User: The target is a glycosyltransferase 2-like domain-containing protein from Bacillaceae.

Target sequence: MVKISLCMIVKNEEEVLRQCLDSVKGICDEIIIVDTGSTDKTKELAGEYTKKVIDFEWIDDFSAARNFAFQQATSPYILWLDADDILQEENQKNSKS

Starting nanobody, numbered sequentially along the chain: QVKLQQSGGGLVQPGGSLRLSCAASESVHGVLFWGWYRQAPGNQRELVATIFAGGSTFYADSVKGRFTISRDNAKNTVYLQMNNLEPGDTAVYYCNLLQLLSPGILENYWGQGTQVTVSS

Predicted complex (target, then binder):
Amino acid sequence: MVKISLCMIVKNEEEVLRQCLDSVKGICDEIIIVDTGSTDKTKELAGEYTKKVIDFEWIDDFSAARNFAFQQATSPYILWLDADDILQEENQKNSKS
Amino acid sequence: QVKLQQSGGGLVQPGGSLRLSCAASESVHGVLFWGWYRQAPGNQRELVATIFAGGSTFYADSVKGRFTISRDNAKNTVYLQMNNLEPGDTAVYYCNLLQLLSPGILENYWGQGTQVTVSS
Repeated sequence: MVKISLCMIVKNEEEVLRQCLDSVKGICDEIIIVDTGSTDKTKELAGEYTKKVIDFEWIDDFSAARNFAFQQATSPYILWLDADDILQEENQKNSKS
Repeated sequence: QVKLQQSGGGLVQPGGSLRLSCAASESVHGVLFWGWYRQAPGNQRELVATIFAGGSTFYADSVKGRFTISRDNAKNTVYLQMNNLEPGDTAVYYCNLLQLLSPGILENYWGQGTQVTVSS
């Protein structure tokens, strides 16, 4: 199986983040979550899945935050998901292949 | 699969120059960024320079003004020109390329590493 790094940018996603991360945790070898200024429980929830919860000061440049997240990844493959996405089981198999 | 072949390192005196090359084995579509990291013994890997898909560049503060990254699409190659080298630039330099394969799926490529030693 190839190694996969999950990269996400989040801000105030406490309502959806657990569902998203639960859908992918079985296929990811590394999870990198860049938080751009959450004031809710988002970082606490992310910490249940990974120690790589990294603060990134928002500077009105989504590409900068995205590229920063990608540059933290160490696996040959990177999976990018928005916090409100769910990776279905059949899509999980396709992503891993 | 794309492979990255590095060349151009070596031993140089302080104040000297080197040019690193990183050639991709084939034309690569969907490159988000291509660049260089370095790692000295006992240290964590650090980002040195990056060229992004749109042509913009990033340099670490420690190399700004001394290093220049450029890309030659016809040769599938990125270059790092390193001028006014200092002993603190001594490290193994790794080329890195990130490719968008499909929505939400990216592939991370690394070169084999090239030693740069700046010594009097």

Expert: Every structure here, like every gain, loss or neutral effect, is a computational estimate rather than a measurement.

User: The binder's Leu98, in CDR3, rests against Phe70 on a target helix. What does Leu98→Asn do?

Expert: It ranks far worse, and no reliable binding pose emerges. A polar amide is probably a poor partner for that aromatic ring.

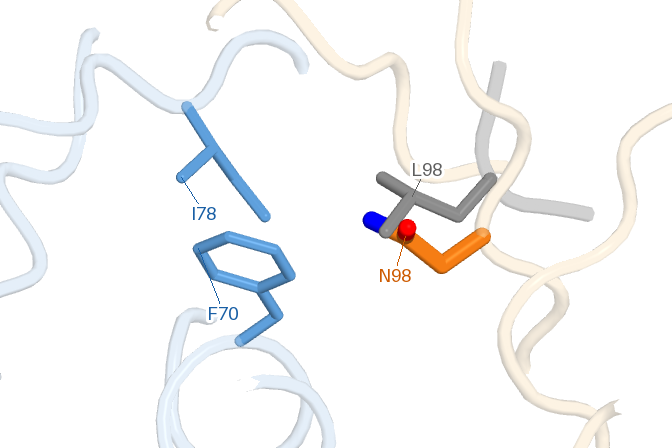
Leu98→Asn near target Phe70 and Ile78, with the old side chain gray, the new one orange and target residues blue. Here and below, any dashes link polar atoms that lie close in one sampled model; only those that persist from model to model count as bonds in the text.

User: What about Phe33→Leu, Thr50→Tyr and Phe52→His together? CDR1's Phe33 touches target Phe70 and Gln71; in CDR2, Thr50 hydrogen-bonds to Gln71 and Phe52 meets target Asn67.

Expert: The combination is predicted to be deleterious, leaving the placement uncertain. All these positions face the same helix, and the blame cannot be apportioned.

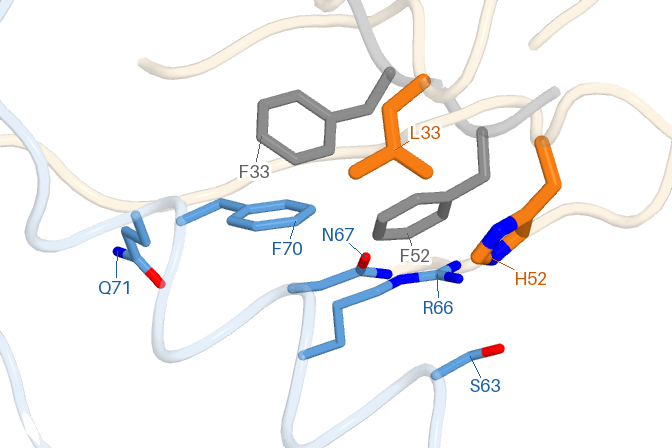
Phe33→Leu and Phe52→His near target Asn67, Phe70 and Gln71.

User: Pro103, in CDR3, has no consistent target contact. How does Pro103→Arg fare?

Expert: It ranks better and becomes the running best. Arginine finds no lasting partner either, so contacts don't explain the gain.

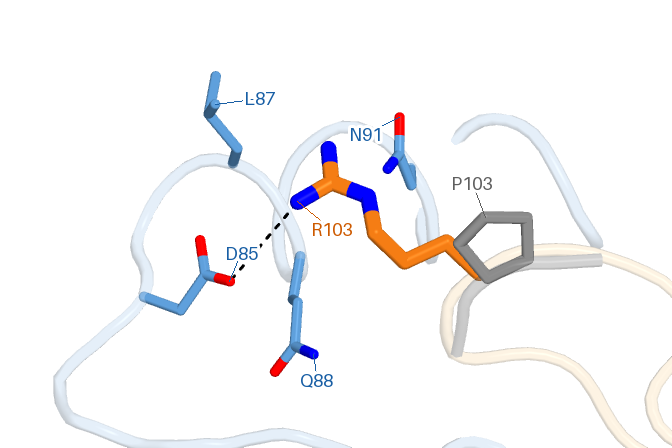
Pro103→Arg with target Asp85, Leu87, Gln88 and Asn91.

User: Phe33 now lies against target Asn67, Phe70 and Gln71. And Phe33→Ile alone?

Expert: That is a large predicted loss, with no dependable pose. Isoleucine is hydrophobic too, which suggests that the ring's size and flat shape matter here.

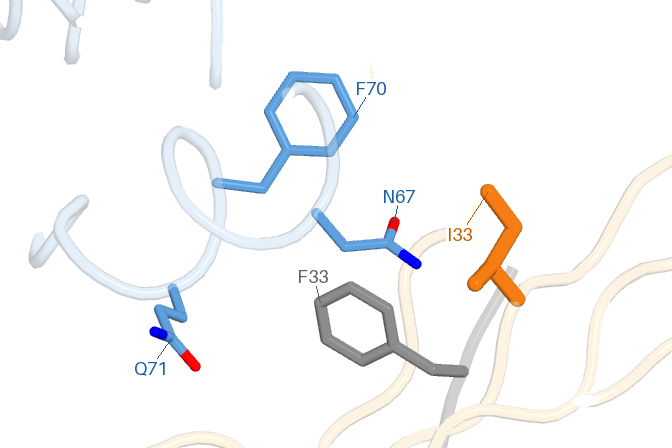
Phe33→Ile beside target Asn67, Phe70 and Gln71.

User: What if Arg103, which makes no steady contact, undergoes Arg103→Lys?

Expert: The change is predicted to be neutral, so arginine stays. Lysine keeps the positive charge and likewise holds no target residue.

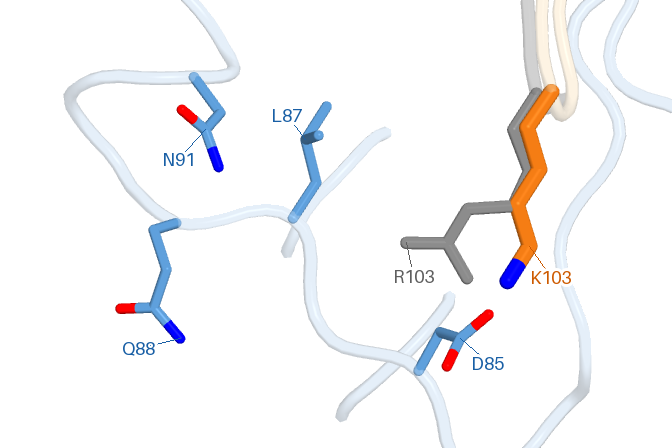
Arg103→Lys with target Asp85, Leu87, Gln88 and Asn91.

User: Consider Gly104→Ala with Leu106→Val in CDR3. Their backbones hydrogen-bond to a target strand, at Trp80 and Ile78 respectively, and Leu106 also nestles against target Phe70 and Ile78.

Expert: This variant ranks far worse and lacks a trustworthy pose. Valine may be too short to reach Phe70, though alanine could contribute to the loss.

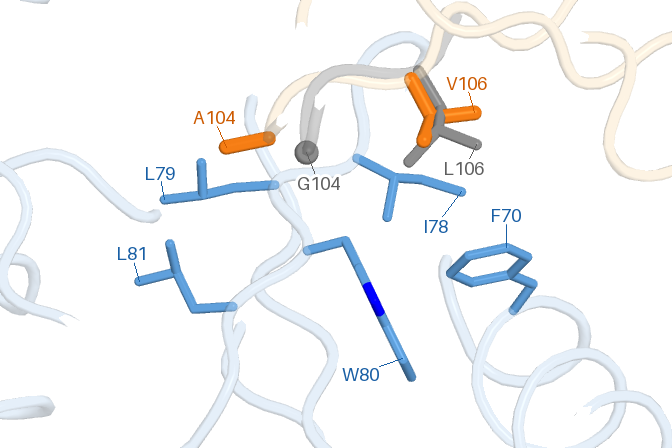
Gly104→Ala and Leu106→Val near target Phe70, Ile78 and Trp80.

User: How about Leu32→Ile, Gly104→Pro and Asn108→Gly? CDR1's Leu32 touches target Phe70, and Gly104 pairs with target Trp80. CDR3's Asn108 contacts Pro76 in a target loop and hydrogen-bonds to the backbone there and at Ser75.

Expert: A large loss is predicted, and the binder's position is unresolved. Proline lacks the backbone NH used in strand pairing, and glycine removes the asparagine amide. Either could hurt, as could the isoleucine.

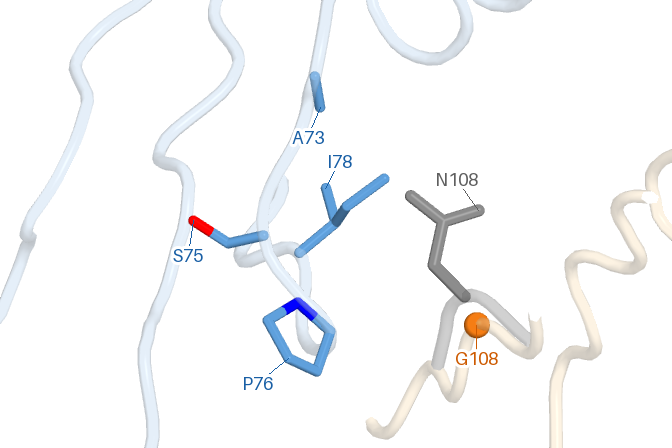
Asn108→Gly near target Ser75 and Pro76, with the variant laid onto the earlier design's pose.

User: Leu106 sits against target Phe70 and Ile78, while Glu107 touches and hydrogen-bonds to target Tyr77. What comes of Leu106→Phe with Glu107→Ala?

Expert: The pair is predicted to be beneficial and is carried forward. Phe106 keeps leucine's contacts, including the backbone bond. Ala107 still touches Tyr77 without the hydrogen bond, and binder Asn108 gains a bond to target Ala73's backbone. The larger ring may fill the hydrophobic patch better, but neither substitution is isolated.

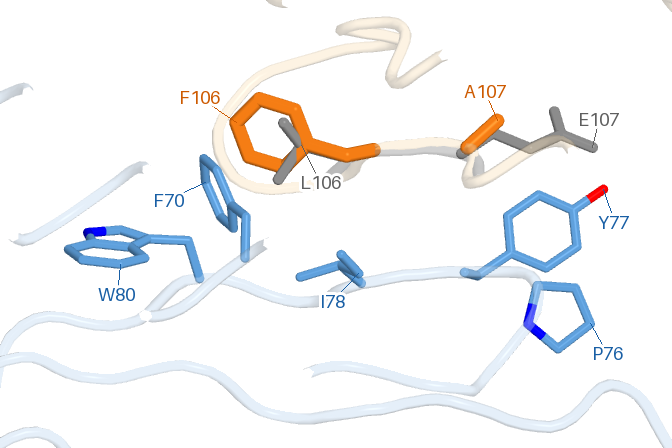
Leu106→Phe and Glu107→Ala near target Phe70, Tyr77 and Ile78.

User: Phe52 leans on target Asn67. What does Phe52→His do by itself?

Expert: It ranks far worse. His52 only grazes Asn67, and target Gln71 loses its contact with binder Phe33 and its hydrogen bonds with Thr50 and framework Tyr37. The smaller, more polar ring seems to brace the helix poorly.

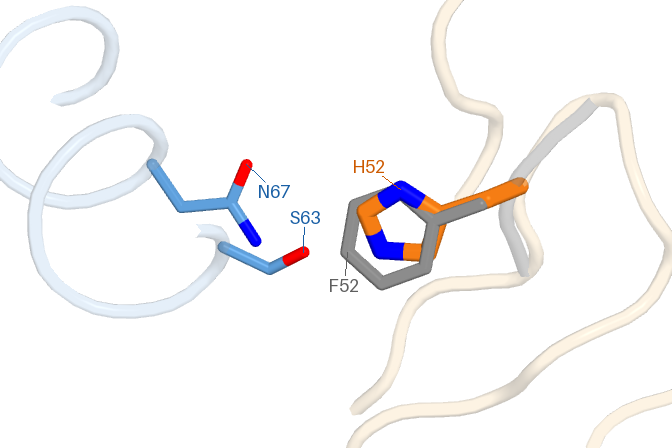
Phe52→His near target Ser63 and Asn67, with the old binder laid onto the new pose.

User: And Thr50→Leu, where threonine hydrogen-bonds to target Gln71?

Expert: It is predicted to be strongly deleterious, with no convincing pose. Leucine removes the hydroxyl and adds bulk, probably a poor fit beside glutamine's amide.

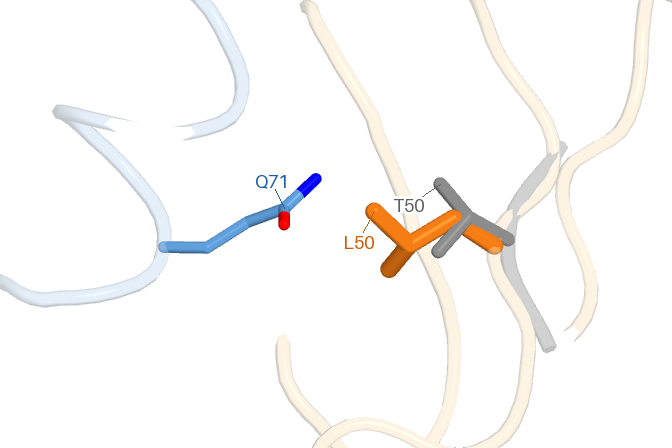
Thr50→Leu beside target Gln71.

User: Gly104 and Phe106 pair with the target strand, and Phe106 contacts target Phe70 and Ile78. What about Gly104→Thr with Phe106→Ile?

Expert: The variant ranks worse. Those contacts persist, and Thr104 even reaches target Leu81, but binder Phe33, Tyr37 and Thr50 all let go of target Gln71. Branching close to the backbone may shift how the binder sits.

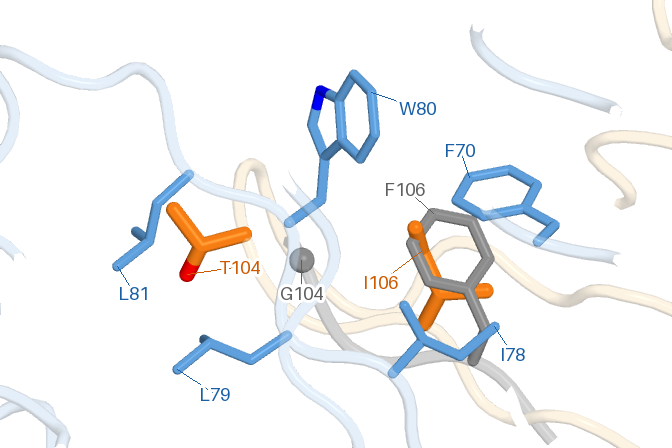
Gly104→Thr and Phe106→Ile near target Phe70, Ile78, Trp80 and Leu81.

User: Take Leu32→Tyr, Gly104→Asp and Asn108→Phe. Leu32 meets target Phe70 and Gly104 pairs with target Trp80. Asn108 bonds to the target backbone at Ala73, Ser75 and Pro76, and touches Pro76 and Ile78.

Expert: Together they give a predicted loss. Tyr32 and Asp104 preserve the old contacts. Phe108 keeps the Pro76 backbone bond and Ile78 contact, but loses the bonds to Ala73 and Ser75. Binder Phe33 leaves target Asn67 and Gln71, and Tyr37 loses its Gln71 bond. The missing amide is one plausible cause.

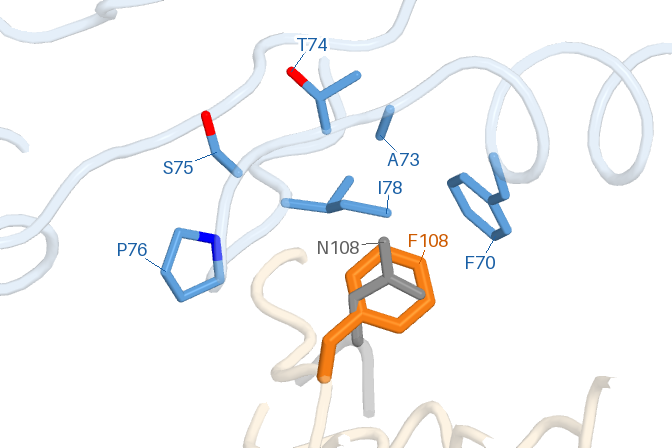
Asn108→Phe near target Ala73, Ser75, Pro76 and Ile78.

User: What of Phe52→Tyr, Leu100→Glu and Gly104→Ser? Phe52 touches target Asn67, CDR3's Leu100 has no regular partner, and Gly104 pairs with target Trp80.

Expert: This is a large predicted gain and the new running best. Tyr52 retains Asn67 and hydrogen-bonds to target Gln71, while binder Thr50 loses that bond. Ser104 keeps the backbone pairing, Glu100 has no steady contact, and Phe106's side chain trades target Ile78 for Trp80. Tyrosine plausibly helps by combining a ring with a hydroxyl, but the credit belongs to the set.

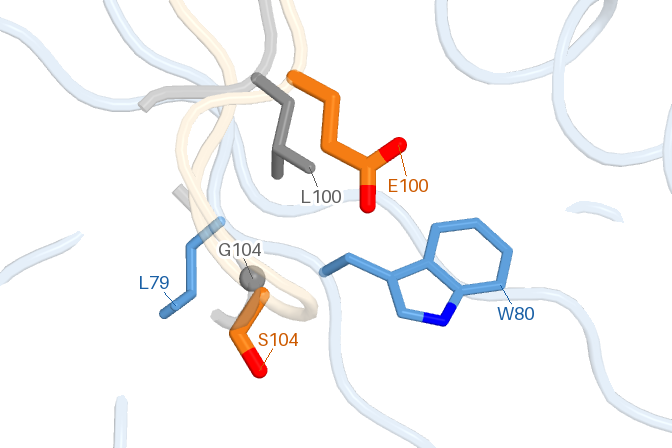
Gly104→Ser and Leu100→Glu with target Leu79 and Trp80.

User: Phe33 covers target Asn67, Phe70 and Gln71; Tyr52 engages Asn67 and Gln71; CDR3's Leu101 touches target Tyr77. How do Phe33→Leu, Tyr52→Arg and Leu101→Phe fare?

Expert: They rank far worse. Leu33 only brushes Asn67, Arg52 just skims target Asp61 and Ser63, and Phe101 stays on Tyr77. Binder Leu32 leaves Phe70, and Asn108 loses its Ser75 bond and Pro76 packing. New contacts, from Tyr37 to Gln71 and Asn108 to Phe70's backbone, don't compensate. Losing the helix-facing rings is the likeliest explanation.

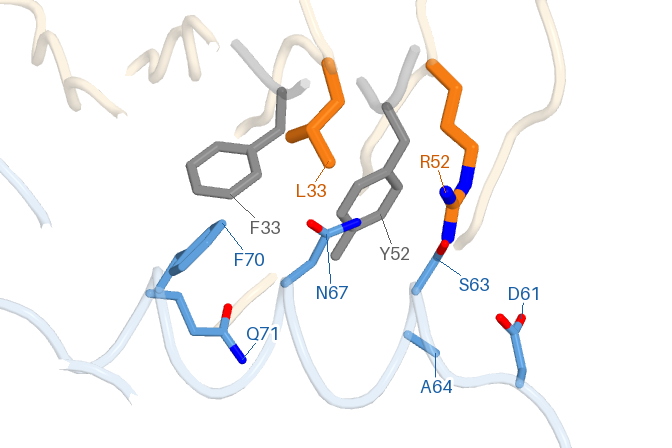
Phe33→Leu and Tyr52→Arg near target Asp61, Ser63, Asn67, Phe70 and Gln71.

User: Leu98 contacts target Phe70, and Ser104 pairs with target Trp80. What about Leu98→His with Ser104→Thr?

Expert: They are predicted to be deleterious. His98 and Thr104 keep the same partners, so contacts don't explain it. Added polarity beside Phe70 or branching at 104 might, each echoing an earlier loss.

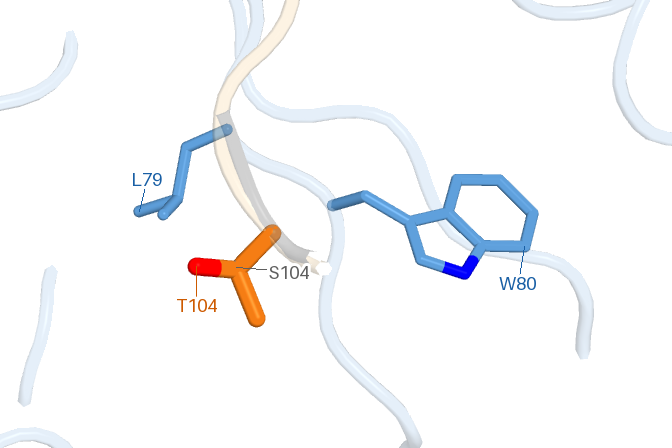
Ser104→Thr beside target Leu79 and Trp80.

User: Leu101 rests on target Tyr77. What does Leu101→Trp do?

Expert: It ranks about the same, so leucine stays. Tryptophan also lies against Tyr77, and its extra surface apparently adds little.

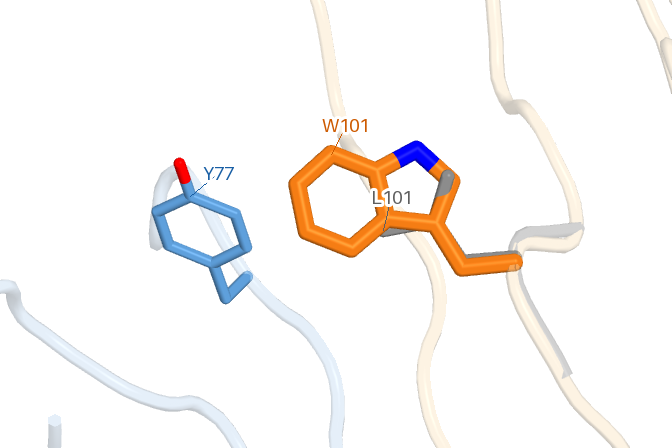
Leu101→Trp beside target Tyr77.

User: Which design is best overall, and what does this target want?

Expert: The best carries Phe52→Tyr, Leu100→Glu, Pro103→Arg, Gly104→Ser, Leu106→Phe and Glu107→Ala. It ranks far better than the start, with a confidently predicted interface.

Final sequence: QVKLQQSGGGLVQPGGSLRLSCAASESVHGVLFWGWYRQAPGNQRELVATIYAGGSTFYADSVKGRFTISRDNAKNTVYLQMNNLEPGDTAVYYCNLLQELSRSIFANYWGQGTQVTVSS

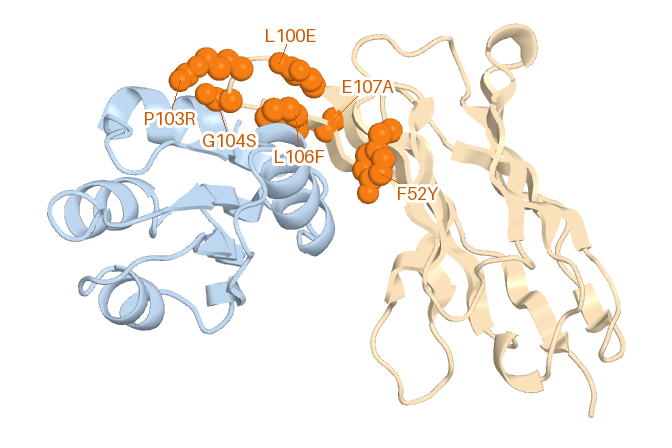
The final complex, with the target pale blue, the binder pale orange and side chains that differ from the start as orange spheres.

At the target helix, the predictions favor hydrophobic cover for Phe70 from binder Leu32, Phe33, Leu98 and Phe106. They favor large aromatic rings at 33 and 52 against target Asn67, with hydrogen bonds to Gln71 from binder Tyr52 and Tyr37.

Along the target's strand and loop, they favor CDR3 backbone pairing with Trp80, Ile78 and Pro76, a small serine at binder 104, and an amide at 108 for target Ala73 and Ser75. Target Tyr77 accepts leucine or tryptophan at binder 101 and alanine at 107, while arginine and lysine serve equally at 103. The support for Tyr52, Ser104, Phe106, Ala107 and Asn108 comes from combined substitutions.

The predictions argue against polar residues at binder 98, aliphatic replacements at 33, histidine at 52 and bulk at 50. More tentatively, they disfavor proline or larger side chains at 104, and valine or isoleucine at 106.